An aspartate on one helix of the target, a cyclase from Arthrobacter sp. Soil736, stands out in this site: the starting nanobody surrounds it with arginine, tyrosine and leucine side chains. All structures and binding outcomes here are predictions from modeled complexes, not measurements.

Target sequence: MFTLQVSYPVRDYAAWKQAFDSDPAGRAASGARSTRVYRDADDENDVAVHLDFDTKDAAAAFLERLRANVWDNPDIMEPLMAAPPTARILEQVASENPVSG

Starting nanobody: DVQLQASGGGSVQAGGSLRLSCVASQNISRFVLLGWYRQVPGSQRERVALILVSLITLAGSVEGRFTISRDNAKNSIYLQMNNLKPEDSAVYYCRAYNGDSYWGQGTQVTVSS

Folding the sequences together gives this model.
């Protein structure tokens, strides 16, 4: 399993979240198994999005669409972003569930 | 397969007003970006007024003179242009964006001194 991790330093969380929910990059059709949205506990404008994919190629393909359709469009990014977003693709190599009791 | 129809252009004397309308063939709430751009021959198309979901952005040269608005029930966006100047003369294009760009056909605005 591969996770695309994106860091979004936004100007205003509520405005960013509305744009994110409209899905301009085609996240719904990306093959992502799940999407998780976080914000820093002390700074709501320090946002992170984690998307899980079955393959590295699927994660990379979505990142390429995200750049082409959203990040490379200053009419979208300039009003929403305080600083450029960053991304990395991680391979899951271990996982563990807590043991009861 | 979104179609945009722009209207409201015309000739006006400096200081006058015009209101542009753009009607979409689909529900405009599905677009992350709606707006108006303009182009003078020999120049790149420039941003005039945008609605990015809930945020409104105006070009500095039109601030205080132009107002963008939307009516989701009529699938329409509007550009109210007041105190027009000769430098506002251009073809105005409406745009809707959701990952793909859809453009209106353009409407000519001509402001004479």
């Amino acid at each position: 399993m591969f996770t695309l991790q994106v860091s979004y330093p936004v100007r205003d969380y509520a405005a960013w979240k509305q744009a994110f929910d409209s899905d301009p990059a085609g996240r719904a059709a990306s093959g992502a198994r799940s999407t998780r949205v976080y914000r820093d506990a002390d700074d709501e404008n320090d946002v992170a999005v984690h998307l899980d994919f079955d393959t590295k190629d699927a994660a990379a393909a979505f990142l390429e669409r995200l750049r082409a359709n959203v990040w490379d469009n200053p009419d979208i990014m300039e009003p929403l972003m305080a600083a450029p977003p960053t991304a990395r693709i991680l391979e899951q190599v271990a996982s563990e569930n807590p043991v009861s009791g | 397969d979104v179609q945009l129809q722009a209207s409201g252009g015309g000739s006006v004397q400096a200081g006058g007003s015009l209101r542009l309308s753009c009607v979409a063939s689909q529900n405009i709430s599905r677009f992350v970006l709606l707006g108006w751009y303009r182009q003078v021959p020999g120049s790149q198309r420039e941003r005039v007024a945008l609605i990015l979901v809930s945020l409104i952005t105006l070009a500095g040269s039109v601030e205080g003179r132009f107002t963008i608005s939307r009516d989701n029930a009529k699938n329409s966006i509007y550009l109210q242009m007041n105190n027009l100047k000769p430098e506002d003369s251009a073809v105005y294009y409406c745009r809707a964006y959701n990952g793909d760009s859809y453009w209106g056909q353009g409407t000519q605005v001509t402001v004479s001194s």

Numbering runs sequentially along each chain, not by an antibody scheme. The aspartate is target D75, which forms salt bridges with binder R47 and R95 and also meets binder Y37 and L50. Beside it lie the target's nonpolar I76, P79 and L80, while a helix and loop spanning A15 to G26 form the other side of the site. Each candidate is built on the running best, initially the starting nanobody.

Should the binder carry L55F and Y97S, its affinity is predicted to fall. In CDR2, F55 rests against target A15 and P79 just as leucine does. In CDR3, the short S97 loses both the tyrosine's hydrogen bond to the target N69 backbone and its contact with I76. That loss is the likelier cause, though the replacements are not tested separately. Neither is kept.

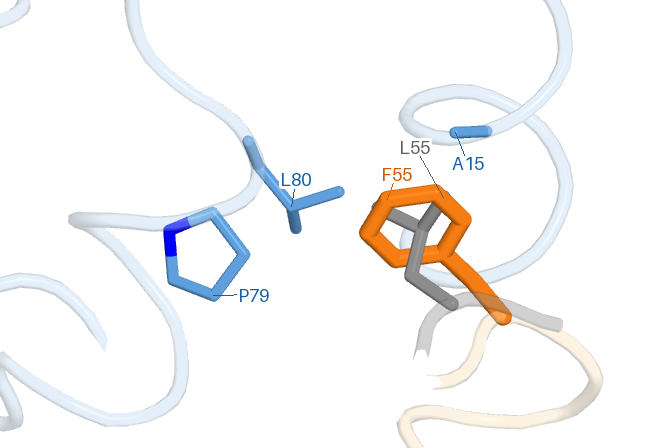
L55F beside target A15, P79 and L80, with the old side chain gray, the new one orange and target residues blue. Each close-up shows one of several predicted models, with close polar atoms joined by dashes; the text counts only contacts that most of the models share.

So, the S54N and Y97F candidate versus the running best: they are predicted to bind about the same. N54 in CDR2 preserves the serine's hydrogen bond to target Q18. F97 gives up the bond to N69 but still covers I76, and binder V32 slips off target S22 and P24. The ring at 97 therefore seems to matter more than its hydroxyl. The running best stands.

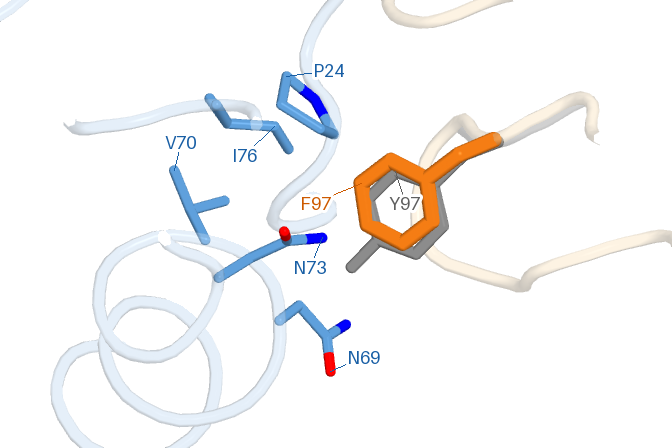
Y97F among target P24, N69, V70, N73 and I76.

As a result of L52Y, T57V and Y97I, much predicted affinity is lost, and the candidate cannot be placed reliably on the target. In the running best, CDR2 residue L52 nestles among target I76, P79 and L80, while T57 only grazes P79. A bulky tyrosine may not fit that patch, and removing the ring at 97 may add to the cost.

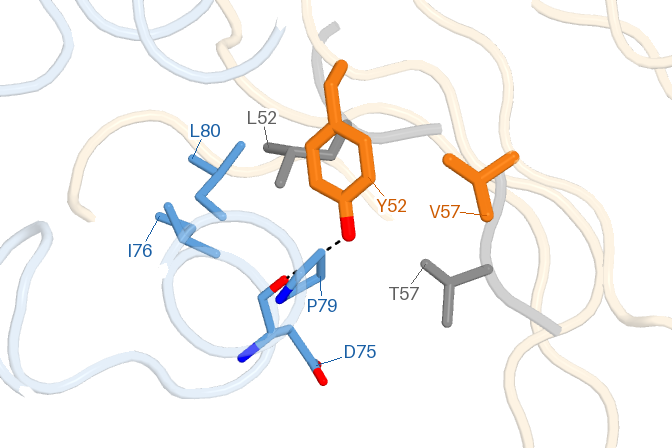
L52Y and T57V near target D75, I76, P79 and L80.

Per the model, L50Y with R95K probably impairs recognition of the target. Y50 in CDR2 retains the leucine's contact with target D75 and adds a hydrogen bond to its backbone, but K95 in CDR3 fails to hold the arginine's salt bridge. Lysine has the same charge, so the reach and broad guanidinium group of arginine may be what D75 needs.

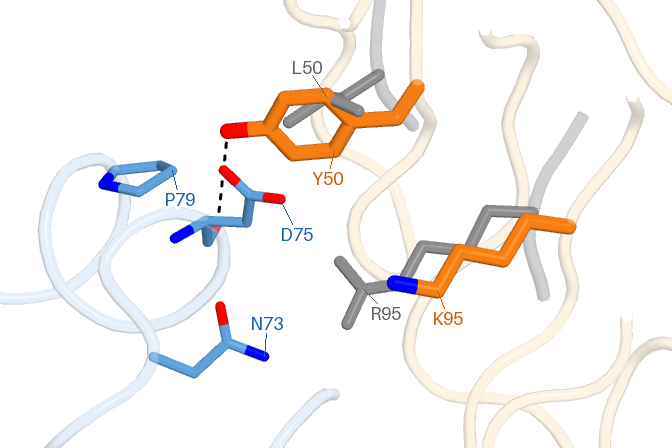
L50Y and R95K with target N73, D75 and P79.

As long as L50V, Y97Q and N98I are included, the binder is expected to underperform the running best. The shorter V50 lets go of target D75. Q97 hydrogen-bonds to the N69 backbone and to N73 but no longer covers I76, and CDR3 position 98 stays marginal. An added polar bond apparently does not repay the lost packing.

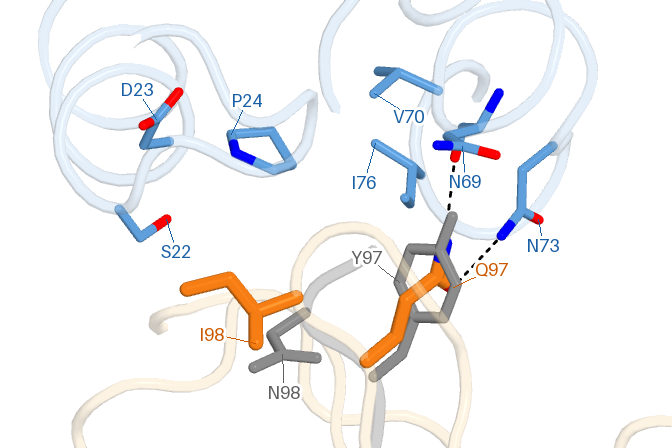
Y97Q and N98I near target S22, D23, P24, N69, N73 and I76.

Should the binder carry V53D alone, its modeled affinity will fall steeply. V53 in CDR2 lies against target Q18 and A19, and with aspartate there, no dependable complex emerges. The probable cost is stripping water from a carboxylate on a helix face that offers it no positive partner.

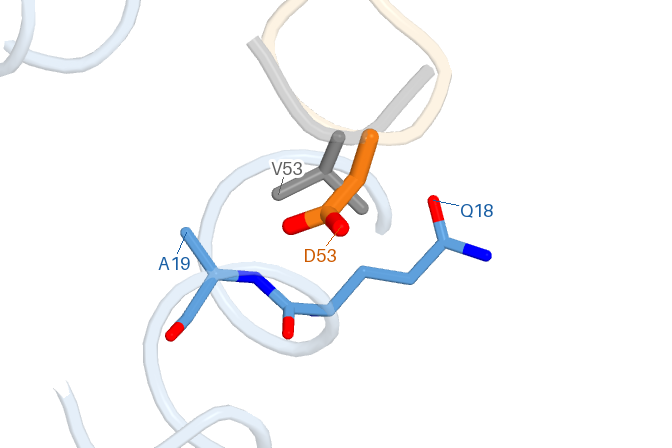
V53D facing target Q18 and A19.

So, the V32A, V53F and S54T candidate versus the running best: the candidate is predicted to bind more weakly. Shrinking CDR1 residue 32 gives up its packing with target A19, S22 and P24, which F53 takes over, while T54 keeps the bond to Q18. Binder L52 also loses target L80, and L55 loses P79, suggesting that the rearrangement draws CDR2 away from the nonpolar patch.

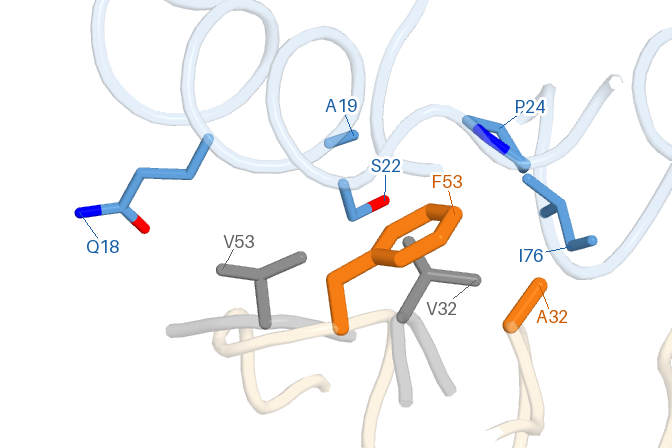
V53F and V32A with target Q18, A19, S22, P24 and I76.

As a result of L50K and N98F, computed affinity drops sharply. The original L50 leans on target D75, and N98 skims D23 and P24. Lysine near an aspartate might look attractive, but it could crowd the binder arginines already there, and phenylalanine may be too large beside the target loop. Without a trustworthy structure, the cause stays open.

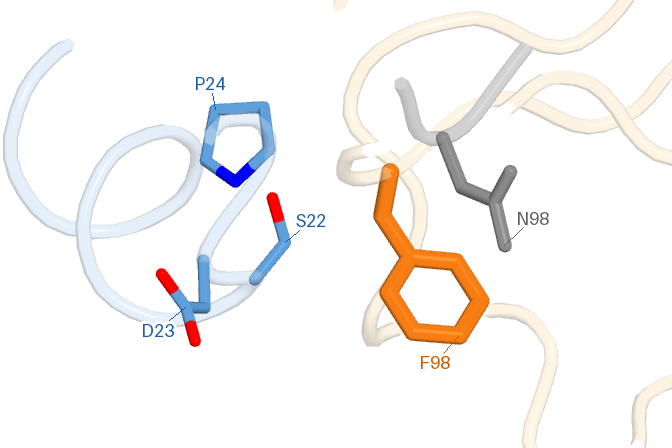
N98F beside target S22, D23 and P24.

Per the model, combining L33Y, L52K and T57V probably impairs recognition severely, leaving no well-defined binding mode. L33 in CDR1 and T57 make only glancing contact beforehand, with target D75 and P79 respectively. A charged K52 against target I76, P79 and L80 is the main suspect, although the larger Y33 could also interfere.

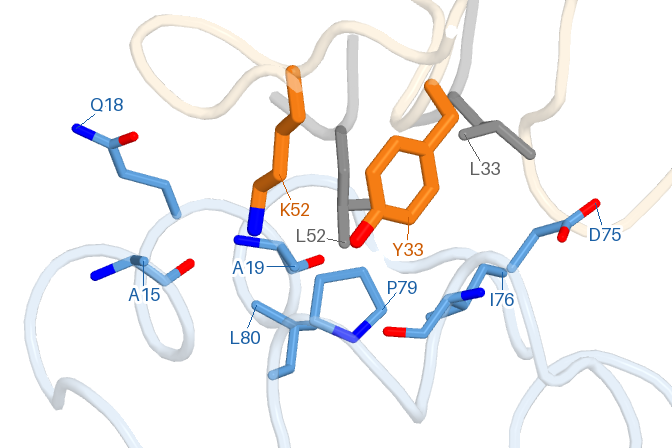
L33Y and L52K laid onto the earlier design's pose, near target A19, D75, I76, P79 and L80.

As long as Y97R is included on its own, the binder is expected to trail the running best by a wide margin. The replacement trades the aromatic side chain that meets target N69 and I76 for a flexible, charged one. That may suit the nonpolar I76 poorly, but the modeled placement is too uncertain to show it.

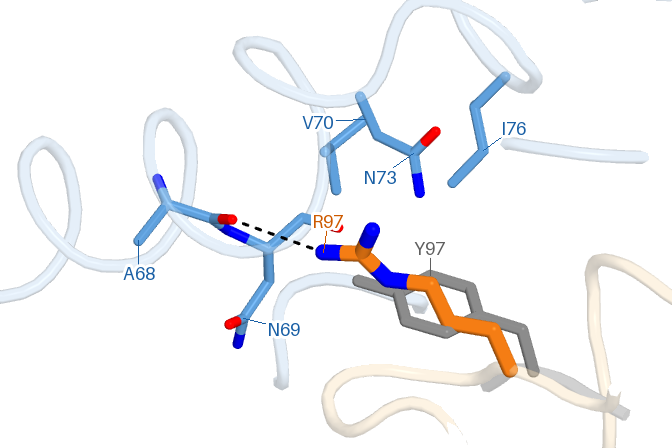
Y97R among target A68, N69, V70, N73 and I76.

Should the binder carry L52R and N98Q, its predicted affinity will plunge, again with no settled complex. N98Q is a mild change at the rim, whereas L52R brings charge and bulk to target I76, P79 and L80. Together with the tyrosine and lysine candidates, this suggests that position 52 needs a compact nonpolar side chain.

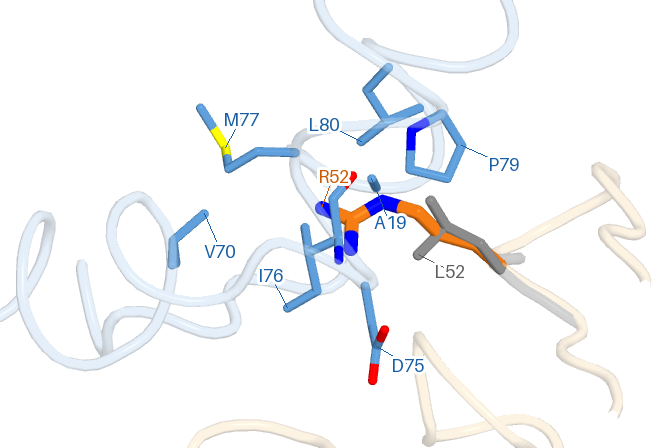
L52R laid onto the earlier design's pose, near target D75, I76, M77, P79 and L80.

So, the S54G, R95K and G99A candidate versus the running best, still the starting nanobody: the candidate binds more weakly in the model. G54 cannot make the serine's bond to target Q18, and A99 in CDR3, like glycine, only brushes P24 and N69. K95 again forfeits the salt bridge to D75, a recurring loss that plausibly contributes.

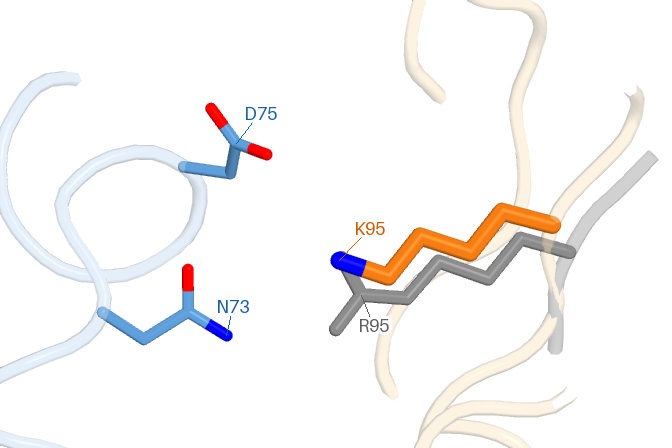
R95K beside target N73 and D75.

As a result of V53I and G99Q, predicted affinity is gained. I53 keeps the valine's contacts with target Q18 and A19. Q99 reaches a target loop that glycine hardly meets, hydrogen-bonding to the D23 backbone and lying along P24 and G26. This foothold likely explains the gain, even though binder V32 loses P24 and S54 loses its bond to Q18. Both replacements enter the running best.

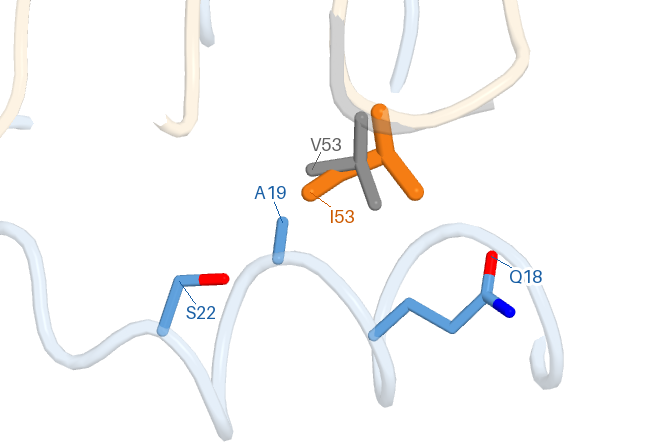
V53I against target Q18, A19 and S22.

Per the model, the set V32I, I53A and Y97R probably impairs recognition. I32 preserves the contacts with target A19 and S22, but the small A53 loses A19. R97 here retains both the N69 backbone bond and the I76 contact, so arginine can be accommodated in some settings. Thinner packing at 53 or charge at 97 could be responsible, and the candidate is dropped.

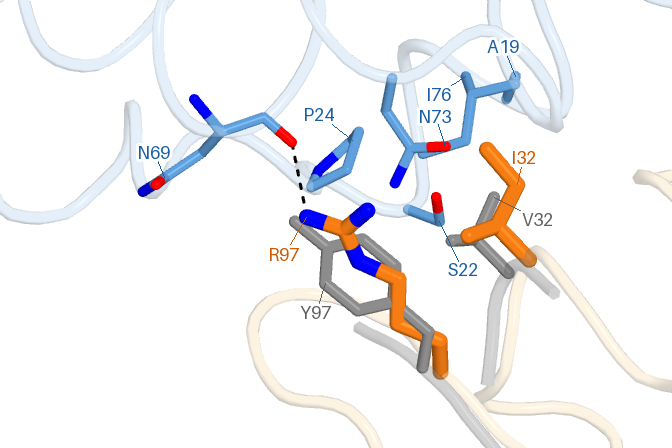
Y97R and V32I with target A19, S22, P24, N69, N73 and I76.

As long as L55I is included, the binder is predicted to outbind the running best. Isoleucine touches the same target residues as leucine, A15 and P79, so the contacts do not explain the gain. Branching closer to the backbone may fit better or steady CDR2. This lone replacement is carried forward.

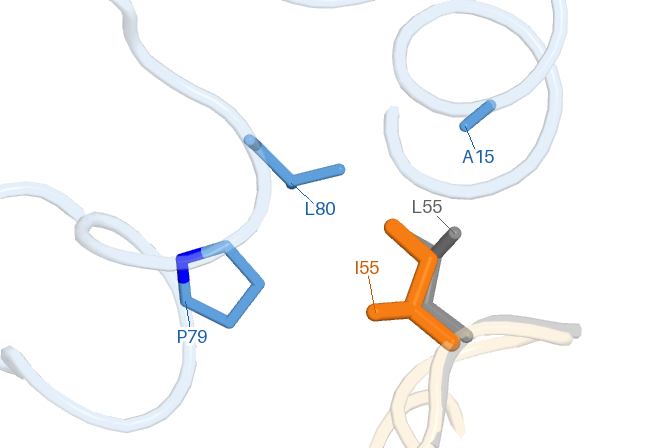
L55I beside target A15, P79 and L80.

Should the binder carry L52V, I53V and T57V, its modeled affinity will rise. V52 releases target I76 but holds P79 and L80, while binder L33 settles against D75 and I76. The restored V53 adds target A15 to Q18 and A19, though binder V32 loses S22. V57, with a methyl in place of threonine's hydroxyl, now sits firmly against P79. Compact nonpolar side chains may let the surfaces mesh more closely, but no single replacement can take the credit. All three are kept.

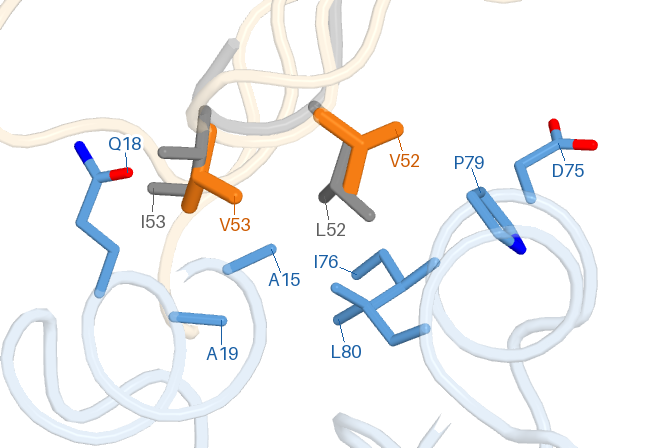
L52V and I53V with target A15, Q18, A19, D75, I76, P79 and L80.

This candidate is the best overall. It differs from the start by L52V, L55I, T57V and G99Q, and is predicted to bind far better, with a confidently modeled interface.

Final nanobody: DVQLQASGGGSVQAGGSLRLSCVASQNISRFVLLGWYRQVPGSQRERVALIVVSIIVLAGSVEGRFTISRDNAKNSIYLQMNNLKPEDSAVYYCRAYNQDSYWGQGTQVTVSS

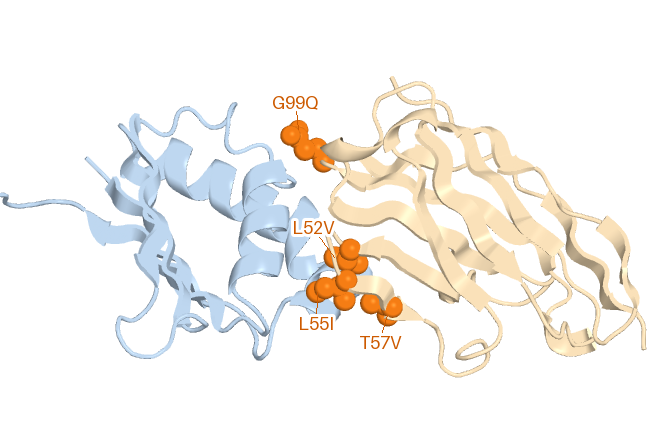
The whole final complex, with the target pale blue, the binder pale orange and side chains that differ from the start as orange spheres.

The predictions favor a binder that encloses target D75, with arginines at 47 and 95 for salt bridges, Y37 for a hydrogen bond, and leucines at 33 and 50 alongside. R47 also pairs with target E78, although the framework residues R47 and Y37 are never varied. In CDR2 they favor compact, branched nonpolar side chains: V52, I55 and V57 around target P79, and V53 against A15, Q18 and A19, with V32 from CDR1 also touching A19. In CDR3 they favor an aromatic ring at 97 over target I76, and polar side chains, N98 and Q99, that bond to the target backbone at S22 and D23. The hydrogen bond from binder position 54 to Q18 appears dispensable.

The predictions argue most directly against aspartate at 53 and arginine at 97. With less certainty, because the replacements come in groups, they also disfavor charge or bulk at 52, lysine at 50 or 95, and other losses of the ring at 97.